# A minibinder on the helical face of a HEPN domain protein

The binder covered a largely helical surface of the pEK499-p136 HEPN domain-containing protein from Gammaproteobacteria, where methionines and aromatic rings lay beside polar and charged residues. It was a 65-residue minibinder that met this surface with two helices and a C-terminal loop. All structures and binding effects described here were computed, not measured.

Target sequence: MQCQGGTVEKPEENMVNAGILFMFTAWLQSQMSDLIIFSQNKNFIPDFIATPERVPSDFHKKRVEYWEKHFGPVKNEFKEEFSNLLTDAEKKDVEEIYHLRNMIAHAHVSTGRNYMLYRPFGGPQREQKLIADLNLQPVADQSDPMILKLEFWRKEVFTNASNLIERFDQICLKKVADHLGVPHGRIR

Starting binder: MSAREAAGAAYFYYKLYREGRENPNSGITEKDMKKIKKIFKKLLKEFERELKKLGYDMDFFFSDF

Here is the predicted structure of the unmutated complex.
């Protein structure tokens, strides 16, 4: 029996890579939530710094409240809380991460295929930056050119998505953490 | 289980949960969805543990699937 190598392996690799990206977007959401909490409760910061071995109880209680929130409300609150600190470009980066999260969360998965299908909410123009940054292509069938093919098994696509996450963490989130005097390494 | 394996498995169960929620003809019952969510949470904790071995101190929670 001959191996069905690339085709079979690519569907599994697609799911693993989508899963990695999905988890990292949840990680970014958690960091945004922590930074909002510290901005609204600056008295938590000294205790958080002084107790590296545990999460202070009052801070943890606030975290639990944010763990119940969806990504959209959290990123909106993040942009509002830090509106005077963030540049317009950085606010667009927040939106691009949100689009990436939605893309992964809402993509249609078909058993045995090496791609997922995604139709941008409100048309592709709203998510044009993400589509361009990941070099996403419409499905070759021209019946609905708004449907995008997601192939996270492709090194370029996965690397570009990973780079968006890394840059957001290292630039935007770090900037806000530094502004608050929160050690970014303690929340990432 | 490796961090990569945990991530992929967690995402699979997340999509399965969404299928049950969004497709009334899926055959996925409320009892099934409770089990799927519990499995997802276990996989999330496994992912967190594996990343801690690599120096990441992640602490996150999913509210809505």
């Amino acid at each position: 029996m001959q191996c069905q190598g690339g085709t079979v392996e690519k569907p599994e690799e697609n799911m693993v890579n989508a899963g990695i990206l999905f988890m990292f977007t949840a990680w970014l959401q958690s960091q945004m939530s922590d930074l909002i909490i510290f901005s609204q409760n600056k008295n938590f910061i000294p205790d958080f710094i002084a107790t590296p071995e545990r999460v202070p109880s009052d801070f943890h209680k606030k975290r639990v409240e944010y763990w119940e929130k969806h990504f959209g409300p959290v990123k909106n609150e993040f942009k509002e809380e830090f509106s005077n600190l963030l540049t317009d470009a950085e606010k667009k980066d927040v939106e691009e991460i949100y689009h990436l999260r939605n893309m992964i969360a809402h993509a249609h998965v078909s058993t045995g295929r090496n791609y997922m299908l995604y139709r941008p909410f409100g048309g592709p123009q709203r998510e044009q930056k993400l589509i361009a940054d990941l070099n996403l292509q419409p499905v070759a069938d021209q019946s609905d050119p708004m449907i995008l093919k997601l192939e996270f098994w492709r090194k370029e696509v996965f690397t570009n998505a990973s780079n968006l996450i890394e840059r957001f963490d290292q630039i935007c989130l770090k900037k806000v953490a530094d502004h608050l005097g929160v050690p970014h390494g303690r929340i990432r | 289980m490796s961090a990569r394996e945990a991530a992929g498995a967690a995402y699979f169960y997340y999509k399965l949960y969404r299928e049950g929620r969004e497709n009334p003809n899926s055959g996925i019952t409320e009892k099934d969805m409770k089990k799927i969510k519990k499995i997802f949470k276990k996989l999330l904790k496994e992912f967190e543990r594996e990343l801690k071995k690599l120096g990441y101190d992640m602490d996150f929670f999913f509210s809505d699937f």

Each trial altered the current lead, meaning the best design up to that point, and was judged against it.

## The first helix and the loop's tip

Trial 1 changed binder tyrosine 11 to aspartate and serine 63 to alanine. Tyr11, on the first helix, lay among target Met15, Ala18, Gly19, Phe22, Ile104 and Met116 and hydrogen-bonded to the Ile104 backbone. Ser63, in the loop, touched target Glu68 and bonded to the Lys69 backbone. Predicted binding strength shrank sharply, and the variant was set aside. It could not be placed reliably on the target. A charge in that nonpolar pocket was plausibly costly, although alanine also removed the serine hydroxyl.

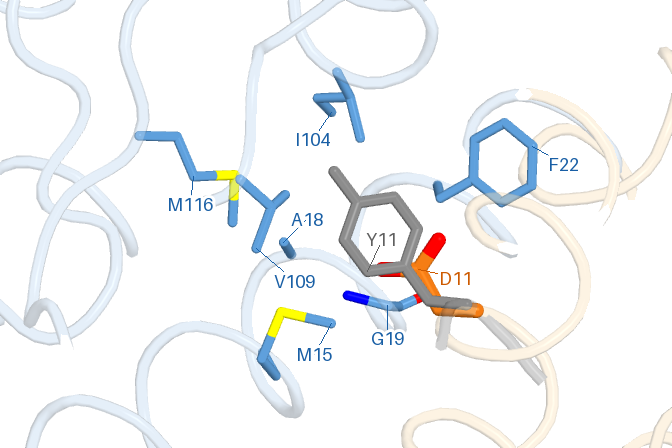
Tyrosine 11 to aspartate, overlaid on the earlier pose near target Met15, Phe22 and Ile104, with the old side chain gray, the new one orange and target residues blue. Only one of the repeated predictions is pictured each time, with dashes for its possible hydrogen bonds; some don't hold up in repeat predictions, and the text doesn't count them.

Trial 2 changed the same binder residues, tyrosine 11 to valine and serine 63 to glutamate. Against the current lead, modelled binding was far weaker, and no dependable pose emerged. Valine may have underfilled the pocket, or the glutamate may have been repelled by target Glu68.

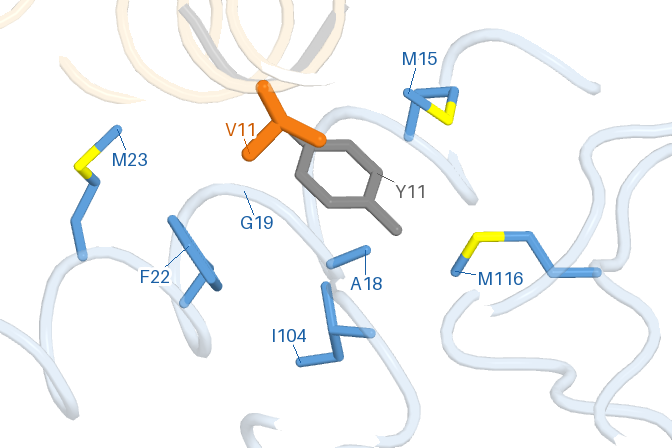
Tyrosine 11 to valine, with target Met15, Phe22, Met23 and Ile104.

Trial 3 changed arginine 4 to leucine and alanine 10 to glutamine in the first helix. Arg4 rested against target Val16 and Ile20, while Ala10 only grazed Met23. The pair was predicted to be strongly affinity-lowering, so the starting design stayed. The variant's placement was too uncertain for contacts to explain the loss.

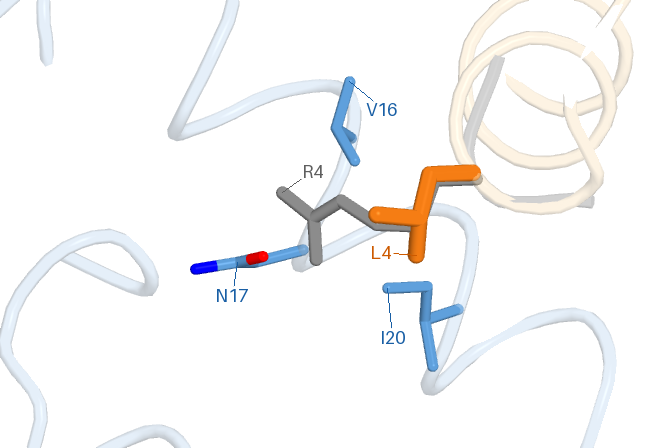
Arginine 4 to leucine, with target Val16, Asn17 and Ile20.

## The loop along the target's tryptophans

Trial 4 changed methionine 58 to phenylalanine, at a loop position lying against target Phe24 and Trp27. Computed binding strength seemed level with the current lead, and methionine was retained. The ring kept Trp27 and exchanged Phe24 for target Arg186, apparently an even trade.

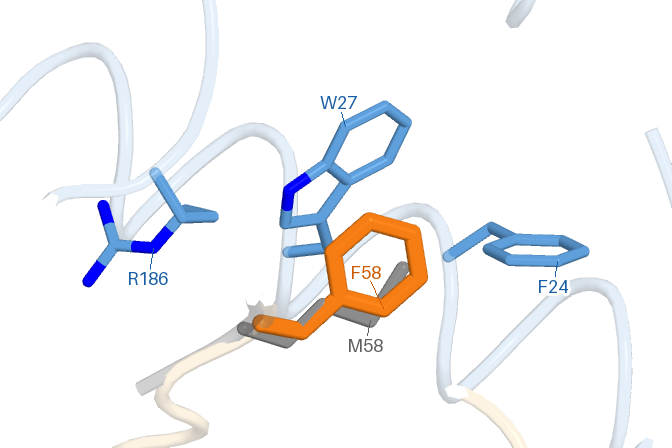
Methionine 58 to phenylalanine, with target Phe24, Trp27 and Arg186.

Trial 5 changed methionine 33 to leucine and phenylalanine 61 to histidine. Met33, on the second helix, had no lasting target contact, and Phe61, in the loop, leaned on target Trp67. The variant was predicted to bind far better and became the current lead. His61 still met Trp67, Leu33 stayed off the interface, and binder Asp59 lost its salt bridge to target Arg63. These contacts did not explain the gain, and neither change was tried alone.

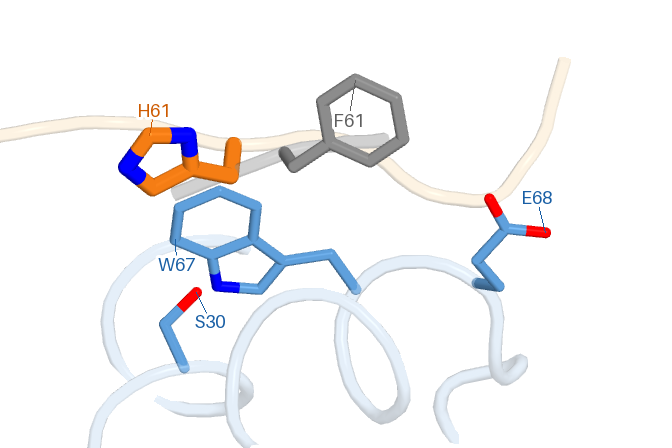
Phenylalanine 61 to histidine, with target Ser30, Trp67 and Glu68.

## The pocket and the polar margins

Trial 6 changed tyrosine 11 to tryptophan and aspartate 64 to glutamate. Tyr11 occupied its pocket, while Asp64, in the loop, hydrogen-bonded to target His70 and formed a salt bridge with Arg101. The changes rendered the modelled binder far less sticky and were dropped. With no trustworthy pose, the effect of a larger ring could not be told from that of a longer acid.

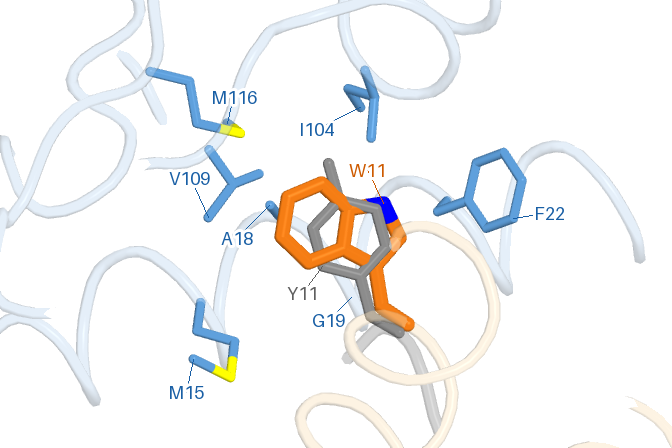
Tyrosine 11 to tryptophan, with target Met15, Phe22, Ile104 and Met116.

Trial 7 changed aspartate 59 to glutamate, at a loop position that now only brushed target Trp27. Predicted binding strength grew, and the change was carried forward. Glu59 formed salt bridges with target Arg63 and Arg188 and lay against the latter. Its extra methylene probably let the same negative charge reach both arginines at once.

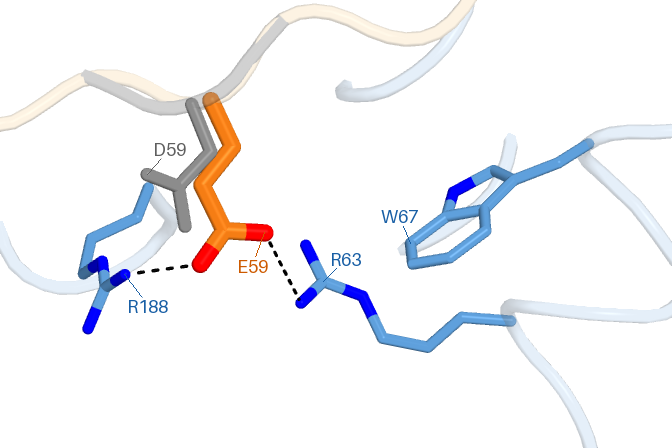
Aspartate 59 to glutamate, with target Arg63, Trp67 and Arg188.

Trial 8 changed lysine 15 to leucine, arginine 21 to lysine and phenylalanine 65 to isoleucine. Lys15, on the first helix, touched target Val109 and hydrogen-bonded to the backbone of Ala105 and Ala107. Neither Arg21, further along that helix, nor the terminal Phe65 consistently reached the target. Compared with the current lead, computed binding was stronger, and all three changes were kept.

Leu15 nestled against target Met15 and Val109. Binder Tyr14 and Arg18 gained hydrogen bonds to the target's Ala105 backbone, and Arg18 settled against His106, while binder Asp64 lost its bond to target His70. Leucine may have improved nonpolar packing while its neighbors took over the polar work, but its share was not isolated.

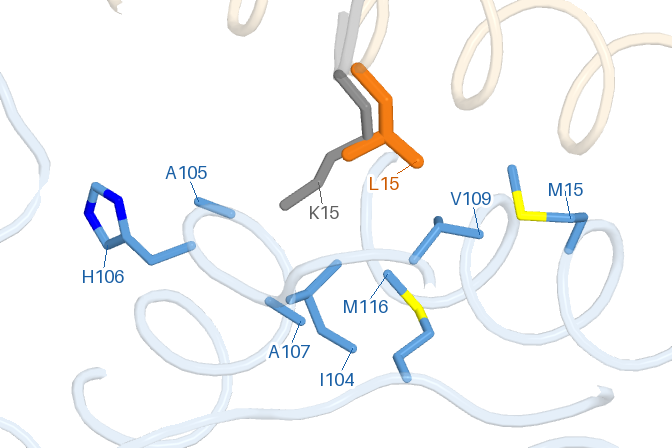
Lysine 15 to leucine, with target Met15, Ala105, Ala107 and Val109.

## The nonpolar face and the arginine patch

Trial 9 changed tyrosine 11 to tryptophan, phenylalanine 12 to tyrosine and phenylalanine 62 to valine. Next to the pocket-bound Tyr11, Phe12 touched target Met15, while Phe62, in the loop, covered target Phe22, Met23 and Ala26. The set was predicted to be affinity-lowering and was not kept.

Trp11 fitted the pocket but lacked the Ile104 hydrogen bond and the Met116 contact. Tyr12 still met Met15, and Val62 reached only Phe22. Binder Ala7 left target Gly19, and binder Phe40 shifted from target Phe22 to Met23. The missing bond and the smaller side chain at 62 were both plausible causes.

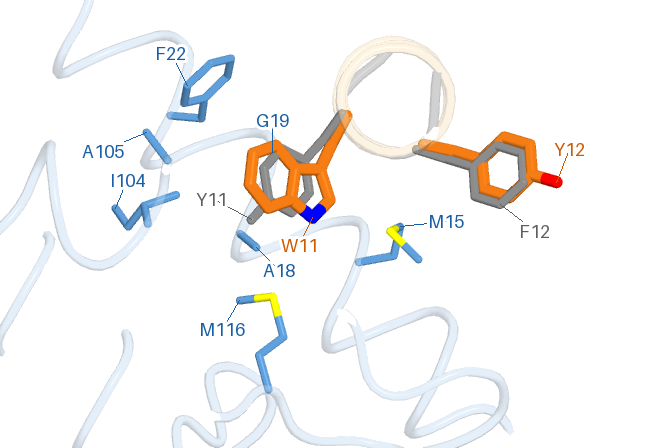
Tyrosine 11 to tryptophan and phenylalanine 12 to tyrosine, with target Met15, Phe22 and Ile104.

Trial 10 changed alanine 7 to glycine, phenylalanine 12 to arginine and glutamate 59 to aspartate. Ala7, on the first helix, sat against target Gly19 and Ile20, Phe12 touched Met15, and Glu59 bridged Arg63 and Arg188. Modelled binding strength seemed lower than for the current lead, which stayed.

Gly7 scarcely reached the target, Arg12 kept Met15, and Asp59 paired with target Arg186 instead. Among other shifts, binder Leu15 lost target Met15. Removing the alanine methyl and shortening the acid could each have loosened the fit.

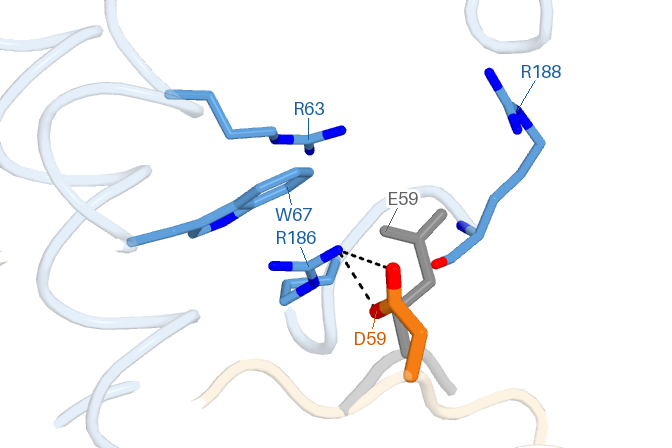
Glutamate 59 to aspartate, with target Arg63, Arg186 and Arg188.

Trial 11 changed glutamate 5 to aspartate, alanine 7 to proline and glutamate 59 to aspartate. Glu5, on the first helix, had no stable target partner, and Ala7 and Glu59 made the contacts just described. The variant was expected to bind worse and was discarded.

Pro7 kept target Gly19 and Ile20, but Asp5 only skimmed Val16, and Asp59 formed no salt bridge. Binder Arg4, Tyr14 and Leu15 also lost contacts. Proline, which lacks a backbone amide hydrogen, may have disturbed the helix, adding to the likely cost of the shorter acid at 59.

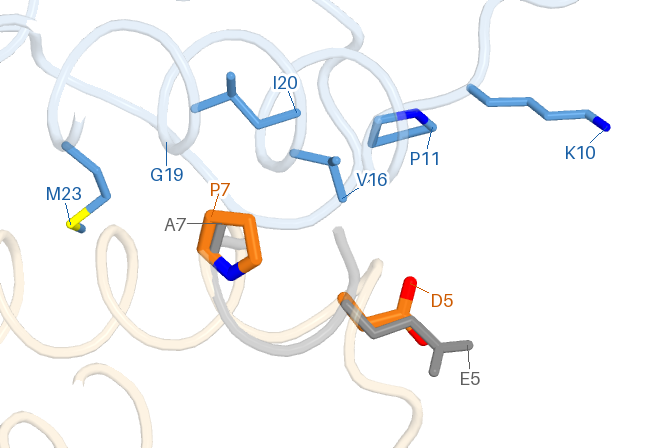
Alanine 7 to proline and glutamate 5 to aspartate, with target Val16, Gly19 and Ile20.

Trial 12 changed only phenylalanine 12 to tyrosine, beside target Met15. This left the modelled binder about as sticky as before, and phenylalanine stayed. Tyr12 made the same contact, so its hydroxyl appeared neutral. That pointed to positions 11 and 62 for the loss in trial 9.

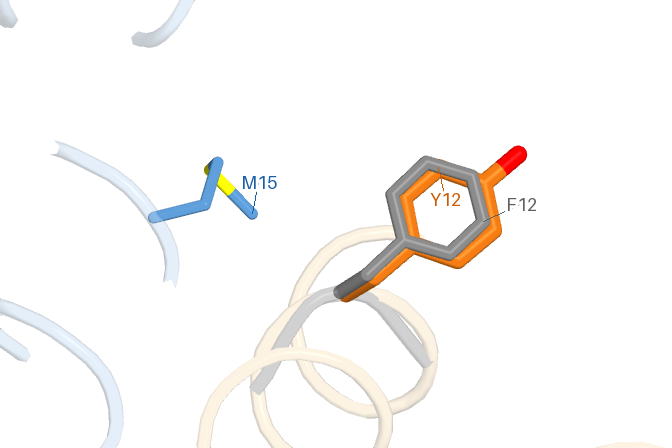
Phenylalanine 12 to tyrosine, with target Met15.

Trial 13 changed glycine 8 to phenylalanine, leucine 44 to tyrosine and glutamate 59 to lysine. Gly8, on the first helix, lay just within reach of target Met15 and Val16. Leu44, on the second, touched Met23, and Glu59 held its arginines. Predicted binding strength shrank greatly, and nothing was kept.

Phe8 pressed against target Met15 and Val16, and Tyr44 retained Met23. Lys59 touched Arg188 without any salt bridge, while binder Asp57 lost that arginine and Ser63 slipped off target Glu68. Repulsion between lysine and the arginines was a likely contributor, though the bulky new rings may also have mattered.

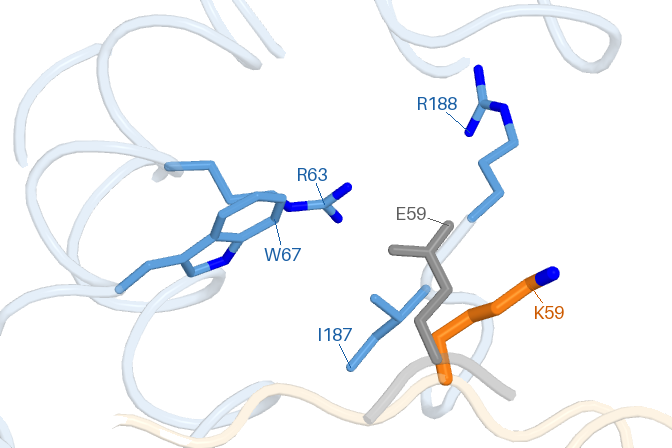
Glutamate 59 to lysine, with target Arg63, Trp67 and Arg188.

Trial 14 changed phenylalanine 12 to methionine, replacing the ring that lay on target Met15. Against the current lead, computed binding was roughly equivalent, and the change was not adopted. Met12 hardly met Met15, suggesting that this contact contributed little.

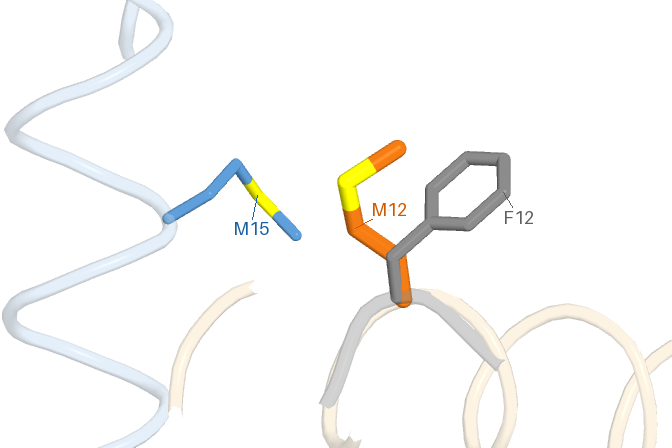
Phenylalanine 12 to methionine, with target Met15.

Trial 15 changed phenylalanine 62 to glutamate, where the loop covered target Phe22, Met23 and Ala26. The change was predicted to be strongly affinity-lowering and was dropped. Glu62 found no lasting partner, and binder Glu59, Phe60 and Ser63 lost interactions with target Arg188, Phe24 and Glu68, respectively. The ring probably anchored the loop on a nonpolar patch ill suited to a carboxylate.

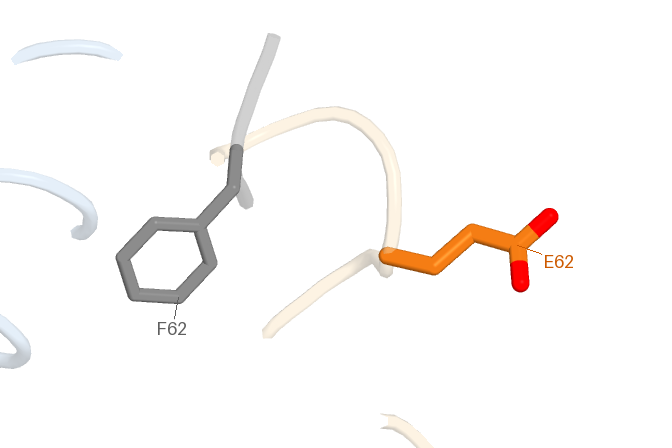
Phenylalanine 62 to glutamate, with the earlier binder overlaid on the variant's pose.

## The whole interface

The best design was that of trial 8, with a confidently modelled interface and far stronger predicted binding than the start. It differed from the start by Leu15, Lys21, Leu33, Glu59, His61 and Ile65.

Final binder: MSAREAAGAAYFYYLLYREGKENPNSGITEKDLKKIKKIFKKLLKEFERELKKLGYDMEFHFSDI

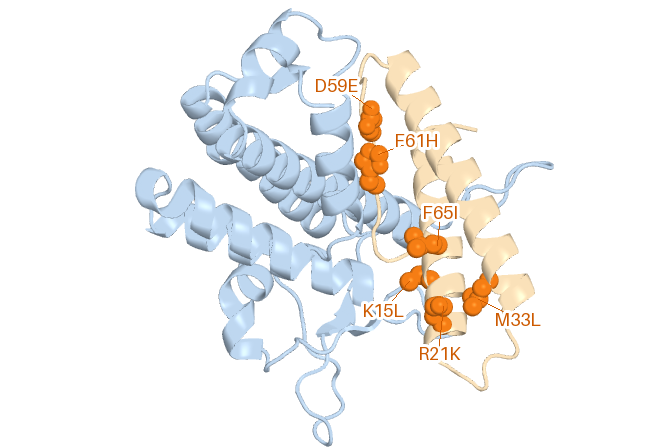
The final complex, with the target pale blue, the binder pale orange and side chains that differ from the start as orange spheres.

The predictions favored aromatic anchors on the target's nonpolar face: binder Phe62 over target Phe22, Met23 and Ala26, and Tyr11 in the pocket, bonded to the target's Ile104 backbone. Every variant lacking Tyr11 ranked lower, though each carried other changes. At binder position 59 they favored glutamate, long enough to engage target Arg63 and Arg188 together.

Binder Ala7, Leu15 and His61 had support only from combined changes. In the final model, binder Tyr14 and Arg18 bonded to the target backbone around Ala105, while Phe40, Leu44, Phe47, Met58 and Phe60 extended the nonpolar cover. Position 12 tolerated tyrosine or methionine, and position 58 phenylalanine. The predictions argued against an acid at 62 or a shorter acid at 59 and, less directly, against lysine at 59, glycine or proline at 7, and replacing Tyr11.